# Reading a nanobody interface on an SDR oxidoreductase

The target, an SDR family NAD(P)-dependent oxidoreductase from Alphaproteobacteria: MAGRLAGRHILISGGGSGIGHATAMRCAEEGAVVTVVGRRLDCLKEVARLTRGHAIAADLTDEAQAFAAVNDAAALMGCLDGIINCVGNAEAAVLEDIDLARWDASLRTNLTSHYLVCRAALPHLRKTRAAAIVNVSALAGIRPGVSSAAYGAAKAGVIQFTKTLAAQLAPDIRVNCVCPGAVDTEMMDRFLAGKSASQQDAFLARYALRRLAIPLEIANLLLFLVSSEAQYITGSNYVCDGGRAYQ

The starting binder, a 123-residue nanobody: QVQLVESGGGLAQAGGSLRLSCAASGRTSLITDYAWFRQPPGKEREFVAAGDRSDGSTYYADSVKGRFTISRDNAKNTVYLQMNSLKPEDTAVYYCAAFVFDYATDMLIPLYWGQGTQVTVSS

Modelled complex:
Amino acid sequence: MAGRLAGRHILISGGGSGIGHATAMRCAEEGAVVTVVGRRLDCLKEVARLTRGHAIAADLTDEAQAFAAVNDAAALMGCLDGIINCVGNAEAAVLEDIDLARWDASLRTNLTSHYLVCRAALPHLRKTRAAAIVNVSALAGIRPGVSSAAYGAAKAGVIQFTKTLAAQLAPDIRVNCVCPGAVDTEMMDRFLAGKSASQQDAFLARYALRRLAIPLEIANLLLFLVSSEAQYITGSNYVCDGGRAYQ
Amino acid sequence: QVQLVESGGGLAQAGGSLRLSCAASGRTSLITDYAWFRQPPGKEREFVAAGDRSDGSTYYADSVKGRFTISRDNAKNTVYLQMNSLKPEDTAVYYCAAFVFDYATDMLIPLYWGQGTQVTVSS
């Protein structure tokens, strides 16, 4: 049996690494045809090879490139049933260090890119049954930290953009958002391993589940939300963070 | 603003050594960790080594542990990477990076990156 996404054609923005990479892998394992889009063609080609899918290099903050990439993805796959937007780039700064150009760049990467992909995809999604969009935000979109005000505003904007789009595109297209918590990386793993056992325990105690996520765990939620199993879910924002932020 | 400027890259023979330097200038008060990353030809940028400014701890990727040593000169605001027992697979562009640990999100967030310095290790 082919799986939960059999016959589905999914575009994944930011698909060359991290959550996007894991999501492409999981979707392909469940029978989807996938196209991964991002700036780094070499990373994307590896994902396309492993998934037997497609890779498109594009700067998704540029309107012409975003539209070309989405149209090419739809052509390569023959149709387009779903979008998973994983594009984002966290940054930290105090307000006085964010000039207008830096502010605009952060909004373009972390918010405008999601809008451009969705807008470009809309004609294609309308031609299919049960189309779905999933946008990836962050904890920075719902709580403060040292993340820049631009990044936090952009990620909060992704949440509200999702709700508005869900309302406007209902009942034909579902639109949902996920706020992942911290995901384990080699650097984070080594950083934590370098601390005392009591420091490690205190750090992990901040999570109800007592650990960081791996990319696969976020990918499983993204996969579910783009699948027919989530047919009654639209306009929702899911915090997937091991119980870090509920307090 | 902070600028990070790498130096010390170049050509080395397998088994040889190189020392990279990263000079930091500007407002560095937010920085909790200095790090080295590298991008091998045709591959993603990967973590190499880092040091936590607050407690002096250092940590390394498994691929370089025992061969590479990160150190700091706080008076000069400079971070070093001593690379010994070099292998051809160490060939990459090496980037200095500055990070902040965000306790609200539990993330090491990159603040600044250097422009990179090429290291080539011939067999």

Residues are numbered sequentially along each chain, without an antibody numbering scheme. The site included a helical stretch of the target bearing Met187, Met188, Arg190 and Phe191, followed by Lys195. Nearby lay the target's Ala90–Val94 and Arg143–Ser147 loops, along with Arg206 and Arg244.

All structures and binding effects here were computed, and experiments would be needed to confirm them. Each mutant was built on and compared with the template, meaning the best design up to that point.

## 1. D106Y

D106Y was predicted to bind far worse. In the binder's CDR3, Asp106 had formed salt bridges with the target's Arg206 and Arg244, hydrogen-bonded to Tyr207, and packed against that ring and Phe203. The mutant could not be docked with confidence. Tyrosine is bulky and neutral, so it probably made a poor substitute for a compact acid between arginines.

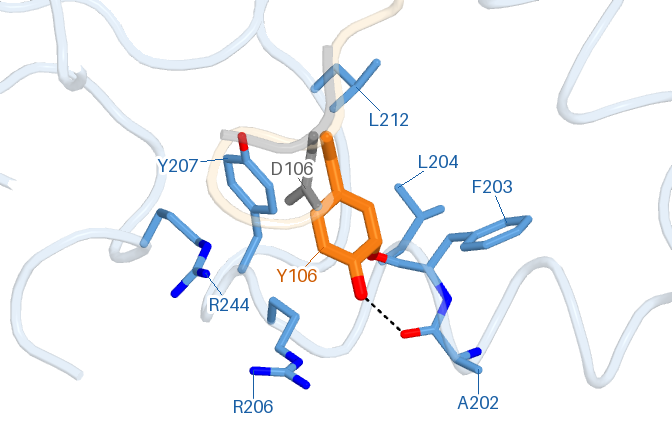
D106Y near the target's Phe203, Arg206, Tyr207 and Arg244, with the old side chain in gray, the new one in orange and target residues in blue. Each close-up shows one of several predicted models, with close polar atoms joined by dashes; some don't hold up in repeat predictions, and the text doesn't count them.

## 2. A104F/T105S/L111F

Predicted affinity decreased with the CDR3 substitutions A104F/T105S/L111F. Binder Ala104 had made a backbone hydrogen bond to the target's Arg143; phenylalanine instead lay against Arg143, Pro144 and Gly145, with its backbone bonded to Arg244. Serine at 105 gave up threonine's faint contact with the target's Leu139 and Ala140, while phenylalanine at 111 reached Ala93 as well as Ala92. The added packing brought no net benefit, and no single substitution could be blamed.

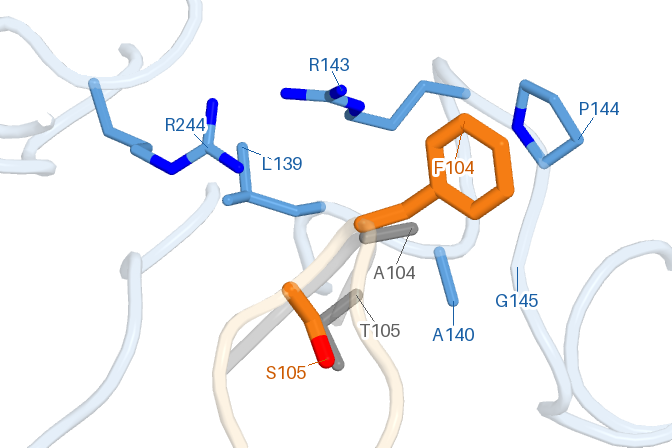
A104F and T105S beside the target's Leu139, Ala140, Arg143–Gly145 and Arg244.

## 3. D55G

D55G gave a large predicted loss. Asp55, in the binder's CDR2, had been paired with the target's Lys195, and the glycine mutant had no reliable binding pose. Losing the salt bridge is the simplest explanation, although glycine may also have loosened the loop.

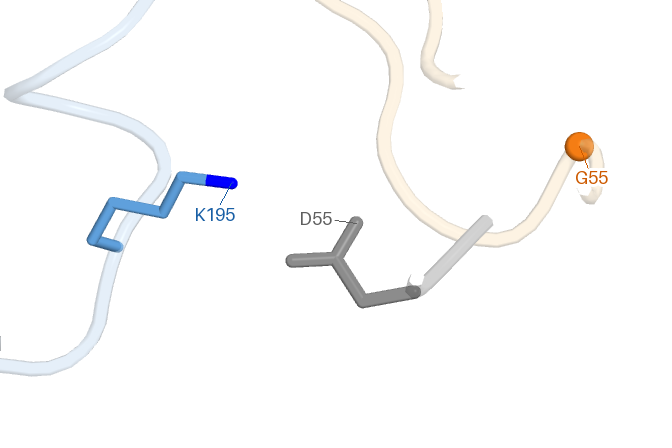
D55G overlaid on the template's pose, next to the target's Lys195.

## 4. D33N

D33N was predicted to bind better and became the template. In CDR1, both the old aspartate and the new asparagine only grazed the target's Phe191. Elsewhere, binder Arg27 gained a salt bridge to the target's Glu96. The local contacts did not explain the gain, but a neutral amide may be easier than a charge to place near a hydrophobic ring.

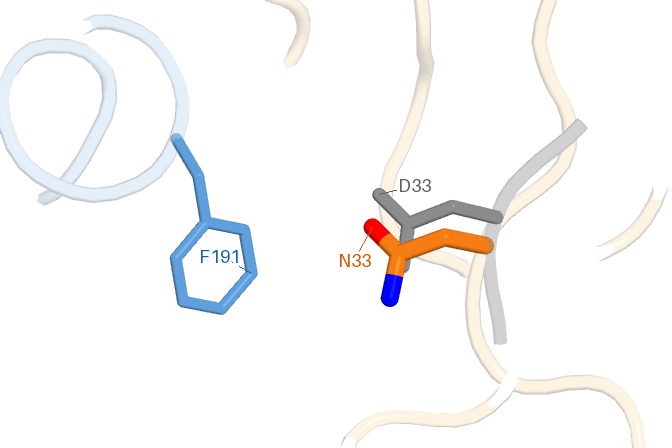
D33N beside the target's Phe191.

## 5. D102F

Predicted affinity fell sharply with D102F. The binder's CDR3 Asp102 had rested on the target's Gly145 and Val146, hydrogen-bonding to the Val146 backbone and to Ser147. No trustworthy pose emerged for the mutant. A phenyl ring cannot replace a carboxylate's hydrogen bonds, and it may have been too large to sit against this loop.

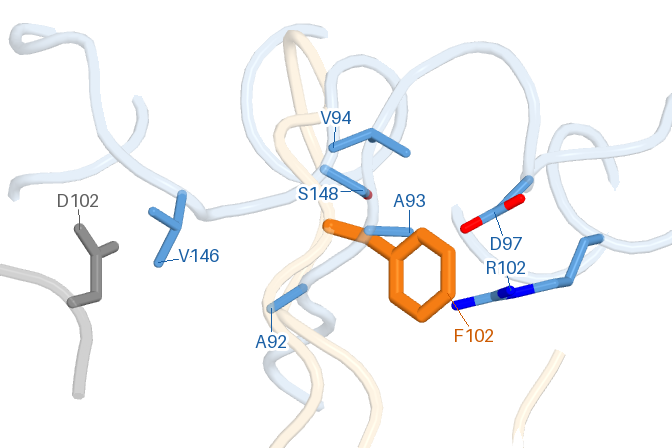
D102F overlaid on the template's pose, with the target's Ala92–Val94, Asp97 and Val146.

## 6. D52Y

D52Y was predicted to bind much worse. Like Asp55, the binder's CDR2 Asp52 had formed a salt bridge with the target's Lys195, and replacing it likewise left the binding mode uncertain. Together these mutants suggested that the lysine is best met by both acids, though tyrosine's bulk could also have mattered.

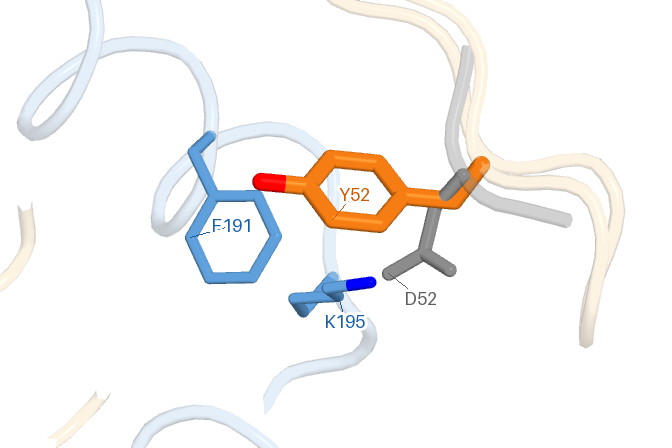
D52Y overlaid on the template's pose, near the target's Phe191 and Lys195.

## 7. L108V

L108V brought a predicted loss. Leu108 in the binder's CDR3 had packed against the target's Met187, Met188 and Phe191, whereas valine merely brushed Met188. Other contacts shifted too, and the salt bridge from binder Asp62 to target Arg190 disappeared. Valine is hydrophobic but one carbon shorter, and it apparently lacked the reach to fill this patch.

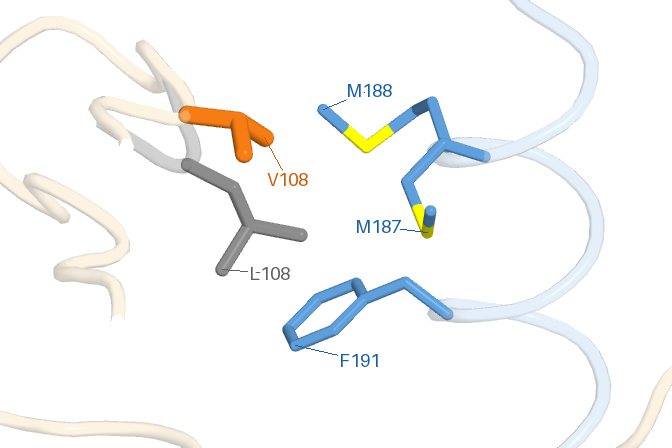
L108V facing the target's Met187, Met188 and Phe191.

## 8. Y59L

Y59L was predicted to bind worse. The binder's CDR2 Tyr59 had covered the target's Met187, Arg190 and Phe191. Leucine kept Arg190 but traded the others for Ala193 and Gly194, and binder Phe47 also lost touch with Met187. A broad aromatic ring may cover this helix better than a branched aliphatic side chain.

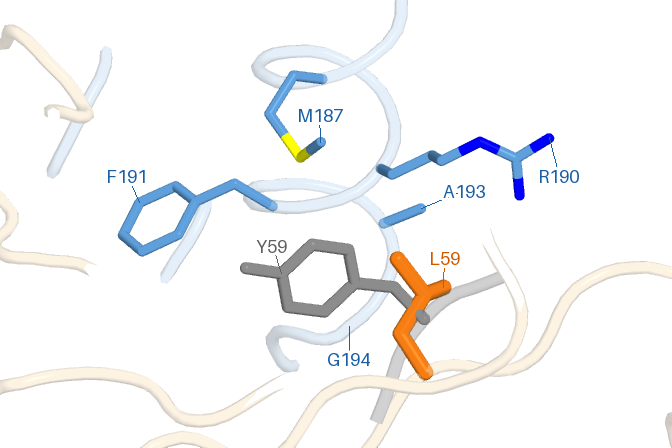
Y59L along the target's Met187, Arg190, Phe191, Ala193 and Gly194.

## 9. Y103E

Y103E left predicted affinity about the same, and the template was kept. This CDR3 position hydrogen-bonded to the target's Arg244 through its own backbone, which glutamate did just as tyrosine had. That probably explains why so different a side chain was tolerated. The new acid formed no salt bridge, despite the arginines nearby.

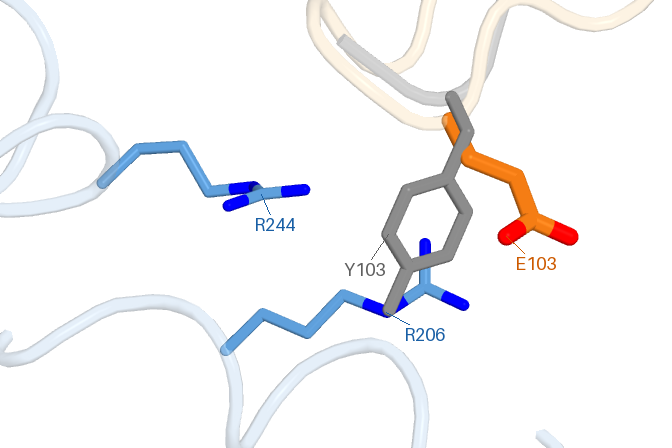
Y103E near the target's Arg206 and Arg244.

## 10. D106R/L108I/I109T

D106R/L108I/I109T produced a large predicted loss, and the mutant could not be placed reliably. In the template's CDR3, Asp106 had paired with the target's Arg206 and Arg244, Leu108 had covered Met187, Met188 and Phe191, and Ile109 had lain along Ala90–Ala92. Putting a positive charge among arginines is a likely culprit, consistent with D106Y. However, reshaping position 108 and making 109 smaller and more polar could also have contributed.

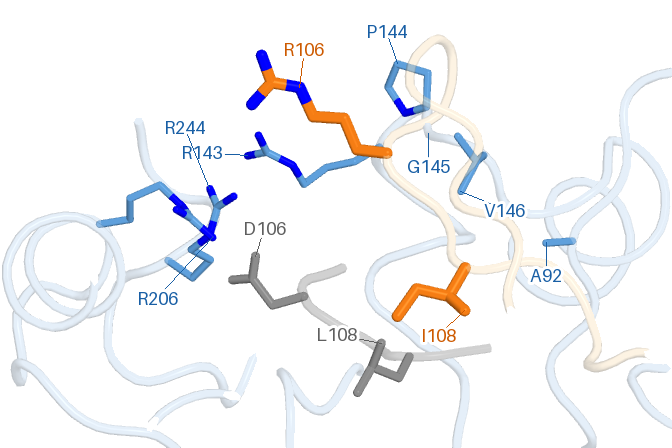
D106R and L108I overlaid on the template's pose, with the target's Arg143–Val146, Arg206 and Arg244.

## 11. F99Y/A104G/Y112D

F99Y/A104G/Y112D was predicted to bind far better, and all three CDR3 substitutions were carried forward. Tyrosine at 99 kept phenylalanine's contact with the target's Met187 and added Phe191. Glycine at 104 preserved the backbone hydrogen bond to the target's Arg143, and neither residue at 112 made lasting contact with the target.

Binder Asn33 and Ala50 also settled against the target's Phe191, while binder Tyr59 moved off Met187 and Phe191, and Asp62 lost its salt bridge to Arg190. Repacking around Phe191 may have helped, as may glycine's backbone freedom, but the substitutions were not tested separately.

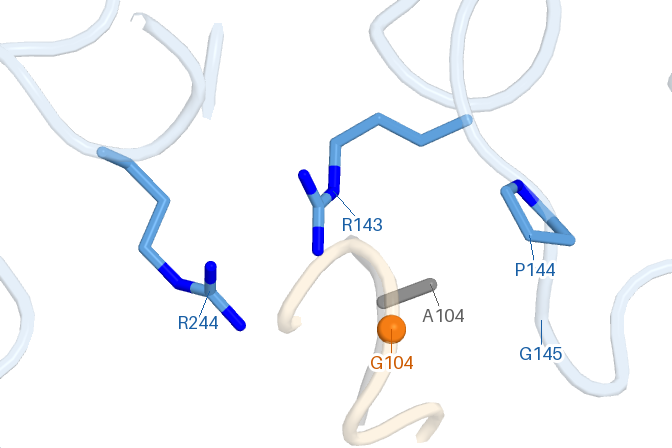
A104G beside the target's Arg143–Gly145 and Arg244.

## 12. Y59T

Predicted affinity decreased with Y59T. In the new template, binder Tyr59 packed against the target's Arg190 and Ala193, and threonine retained only Arg190. As with leucine, a smaller side chain seemed a poorer cover for this surface than the ring.

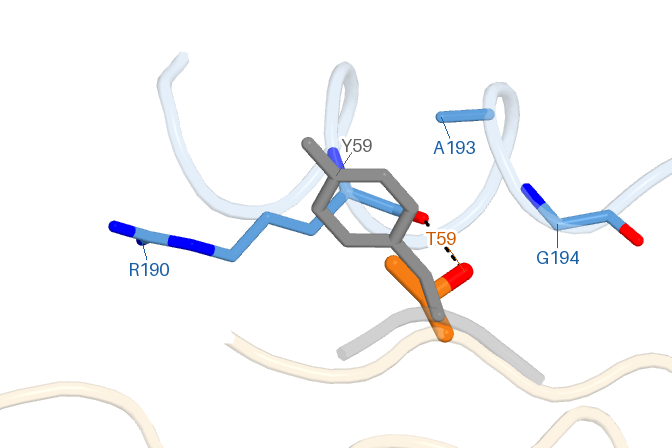
Y59T near the target's Arg190, Ala193 and Gly194.

## 13. R27V/S57N/Y99R

R27V/S57N/Y99R was predicted to bind far worse and yielded no dependable pose. The binder's CDR1 Arg27 had touched the target's Val94 and formed salt bridges with Glu96 and Asp97. Ser57 in CDR2 had sat against the target's Gly194 and Lys195, and Tyr99 in CDR3 against Met187 and Phe191. The mutant removed a well-matched charge, enlarged a small residue and put a charge on a hydrophobic patch, any of which could have hurt.

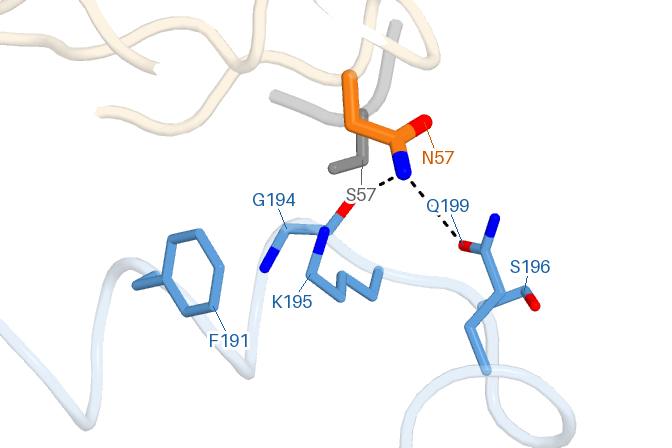
S57N among the target's Phe191, Gly194, Lys195, Ser196 and Gln199.

## 14. D102Q

D102Q caused a large predicted loss. Glutamine at this binder position still packed along the target's Gly145–Ser147 and hydrogen-bonded to Ser147, but it lost aspartate's bonds to the backbone of Val146 and Ser147. Binder Ala50 also parted from the target's Phe191. Taken with D102F, this suggested that the loop needs a short, charged hydrogen-bond acceptor, and that polarity alone is not enough.

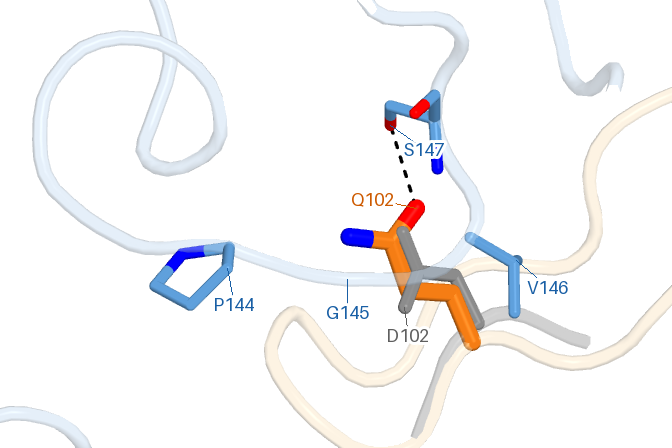
D102Q against the target's Pro144–Ser147 loop.

## 15. L30F/Y59E/Y99P

Predicted affinity dropped steeply with L30F/Y59E/Y99P, whose binding mode was left unresolved. The binder's CDR1 Leu30 had only skimmed the target's Ala92 and Ala93, while Tyr59 had packed on Arg190 and Ala193, and Tyr99 on Met187 and Phe191. Both tyrosine rings were lost, and proline may have distorted the base of CDR3. The individual effects could not be separated.

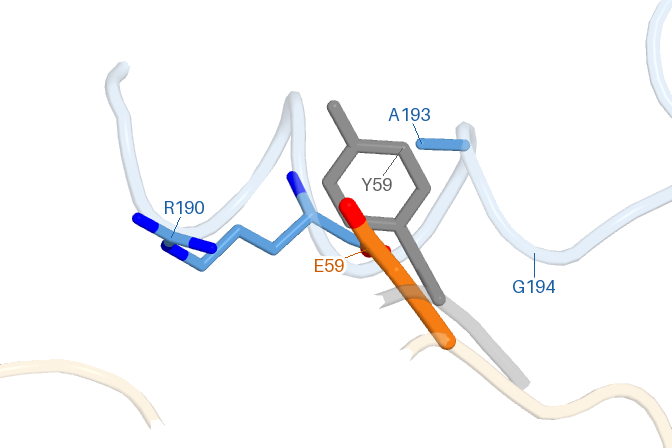
Y59E near the target's Arg190, Ala193 and Gly194.

## 16. A50L

A50L gave a predicted gain and became the template. Ala50, in the binder's CDR2, had touched only the target's Phe191, whereas leucine also reached Met187 and Arg190. Its binder neighbors adjusted: Phe101 gained contact with Phe191, Tyr99 lost it, and Leu108 moved off Met188. The larger hydrophobic side chain probably filled space that alanine had left against the helix.

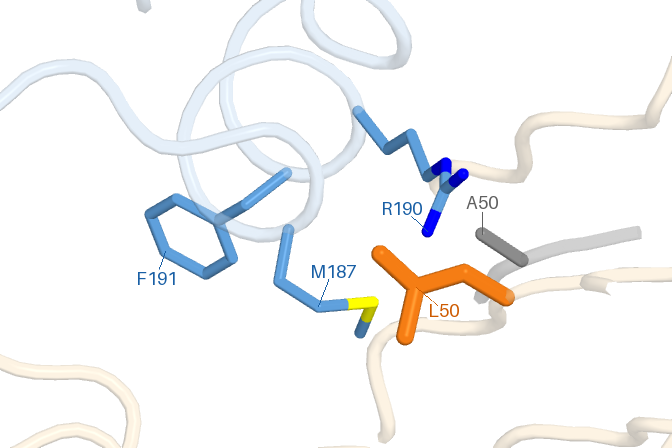
A50L facing the target's Met187, Arg190 and Phe191.

## 17. L111V

L111V made no appreciable difference to predicted affinity, so it was not adopted. The binder's CDR3 Leu111 had packed against the target's Ala92, which valine only grazed. Meanwhile, binder Leu30 picked up contacts with the target's Ala93 and Val94. The contact at 111 may be peripheral, or that rearrangement may have compensated.

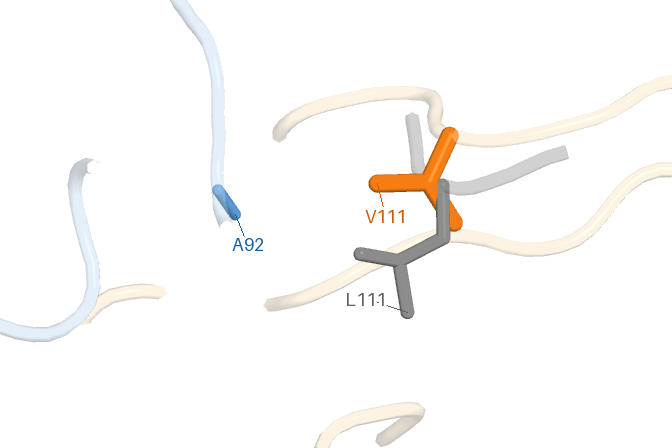
L111V beside the target's Ala92.

## What this target wants from a binder

The best design carried D33N/A50L/F99Y/A104G/Y112D. It had a confidently modelled interface and was predicted to bind far better than the starting nanobody.

Its sequence: QVQLVESGGGLAQAGGSLRLSCAASGRTSLITNYAWFRQPPGKEREFVALGDRSDGSTYYADSVKGRFTISRDNAKNTVYLQMNSLKPEDTAVYYCAAYVFDYGTDMLIPLDWGQGTQVTVSS

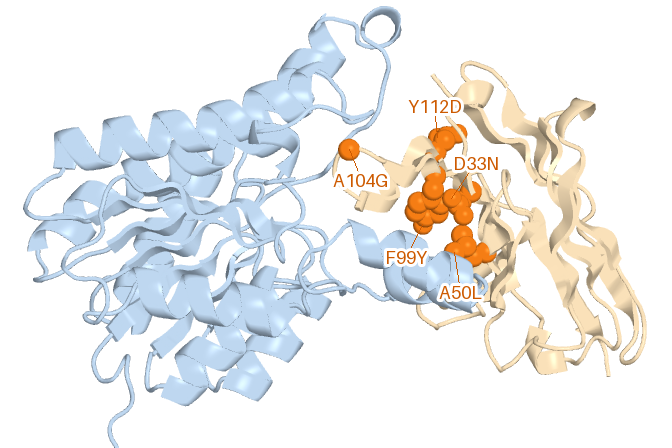
The final complex, with the target in pale blue, the binder in pale orange and the side chains that differ from the start as orange spheres.

The predictions favored hydrophobic coverage of the target's Met187, Met188 and Phe191. The binder supplied it with leucines at 50 and 108 and aromatic rings at 99 and 101, flanked by neutral Asn33 and by Tyr59 over Arg190. Tyr99, Gly104 and Asp112 were supported only as a group.

They also favored aspartates at binder positions 52 and 55 for the target's Lys195, at 102 for the Val146–Ser147 backbone, and at 106 for Arg206 and Arg244. Binder Arg27 complemented the target's Glu96 and Asp97, though it was never changed alone.

The computed results argued against replacing those aspartates, shortening Leu108 or removing the ring at 59. Binder positions 103 and 111 looked more forgiving, each tolerating the one substitution tried there on its own.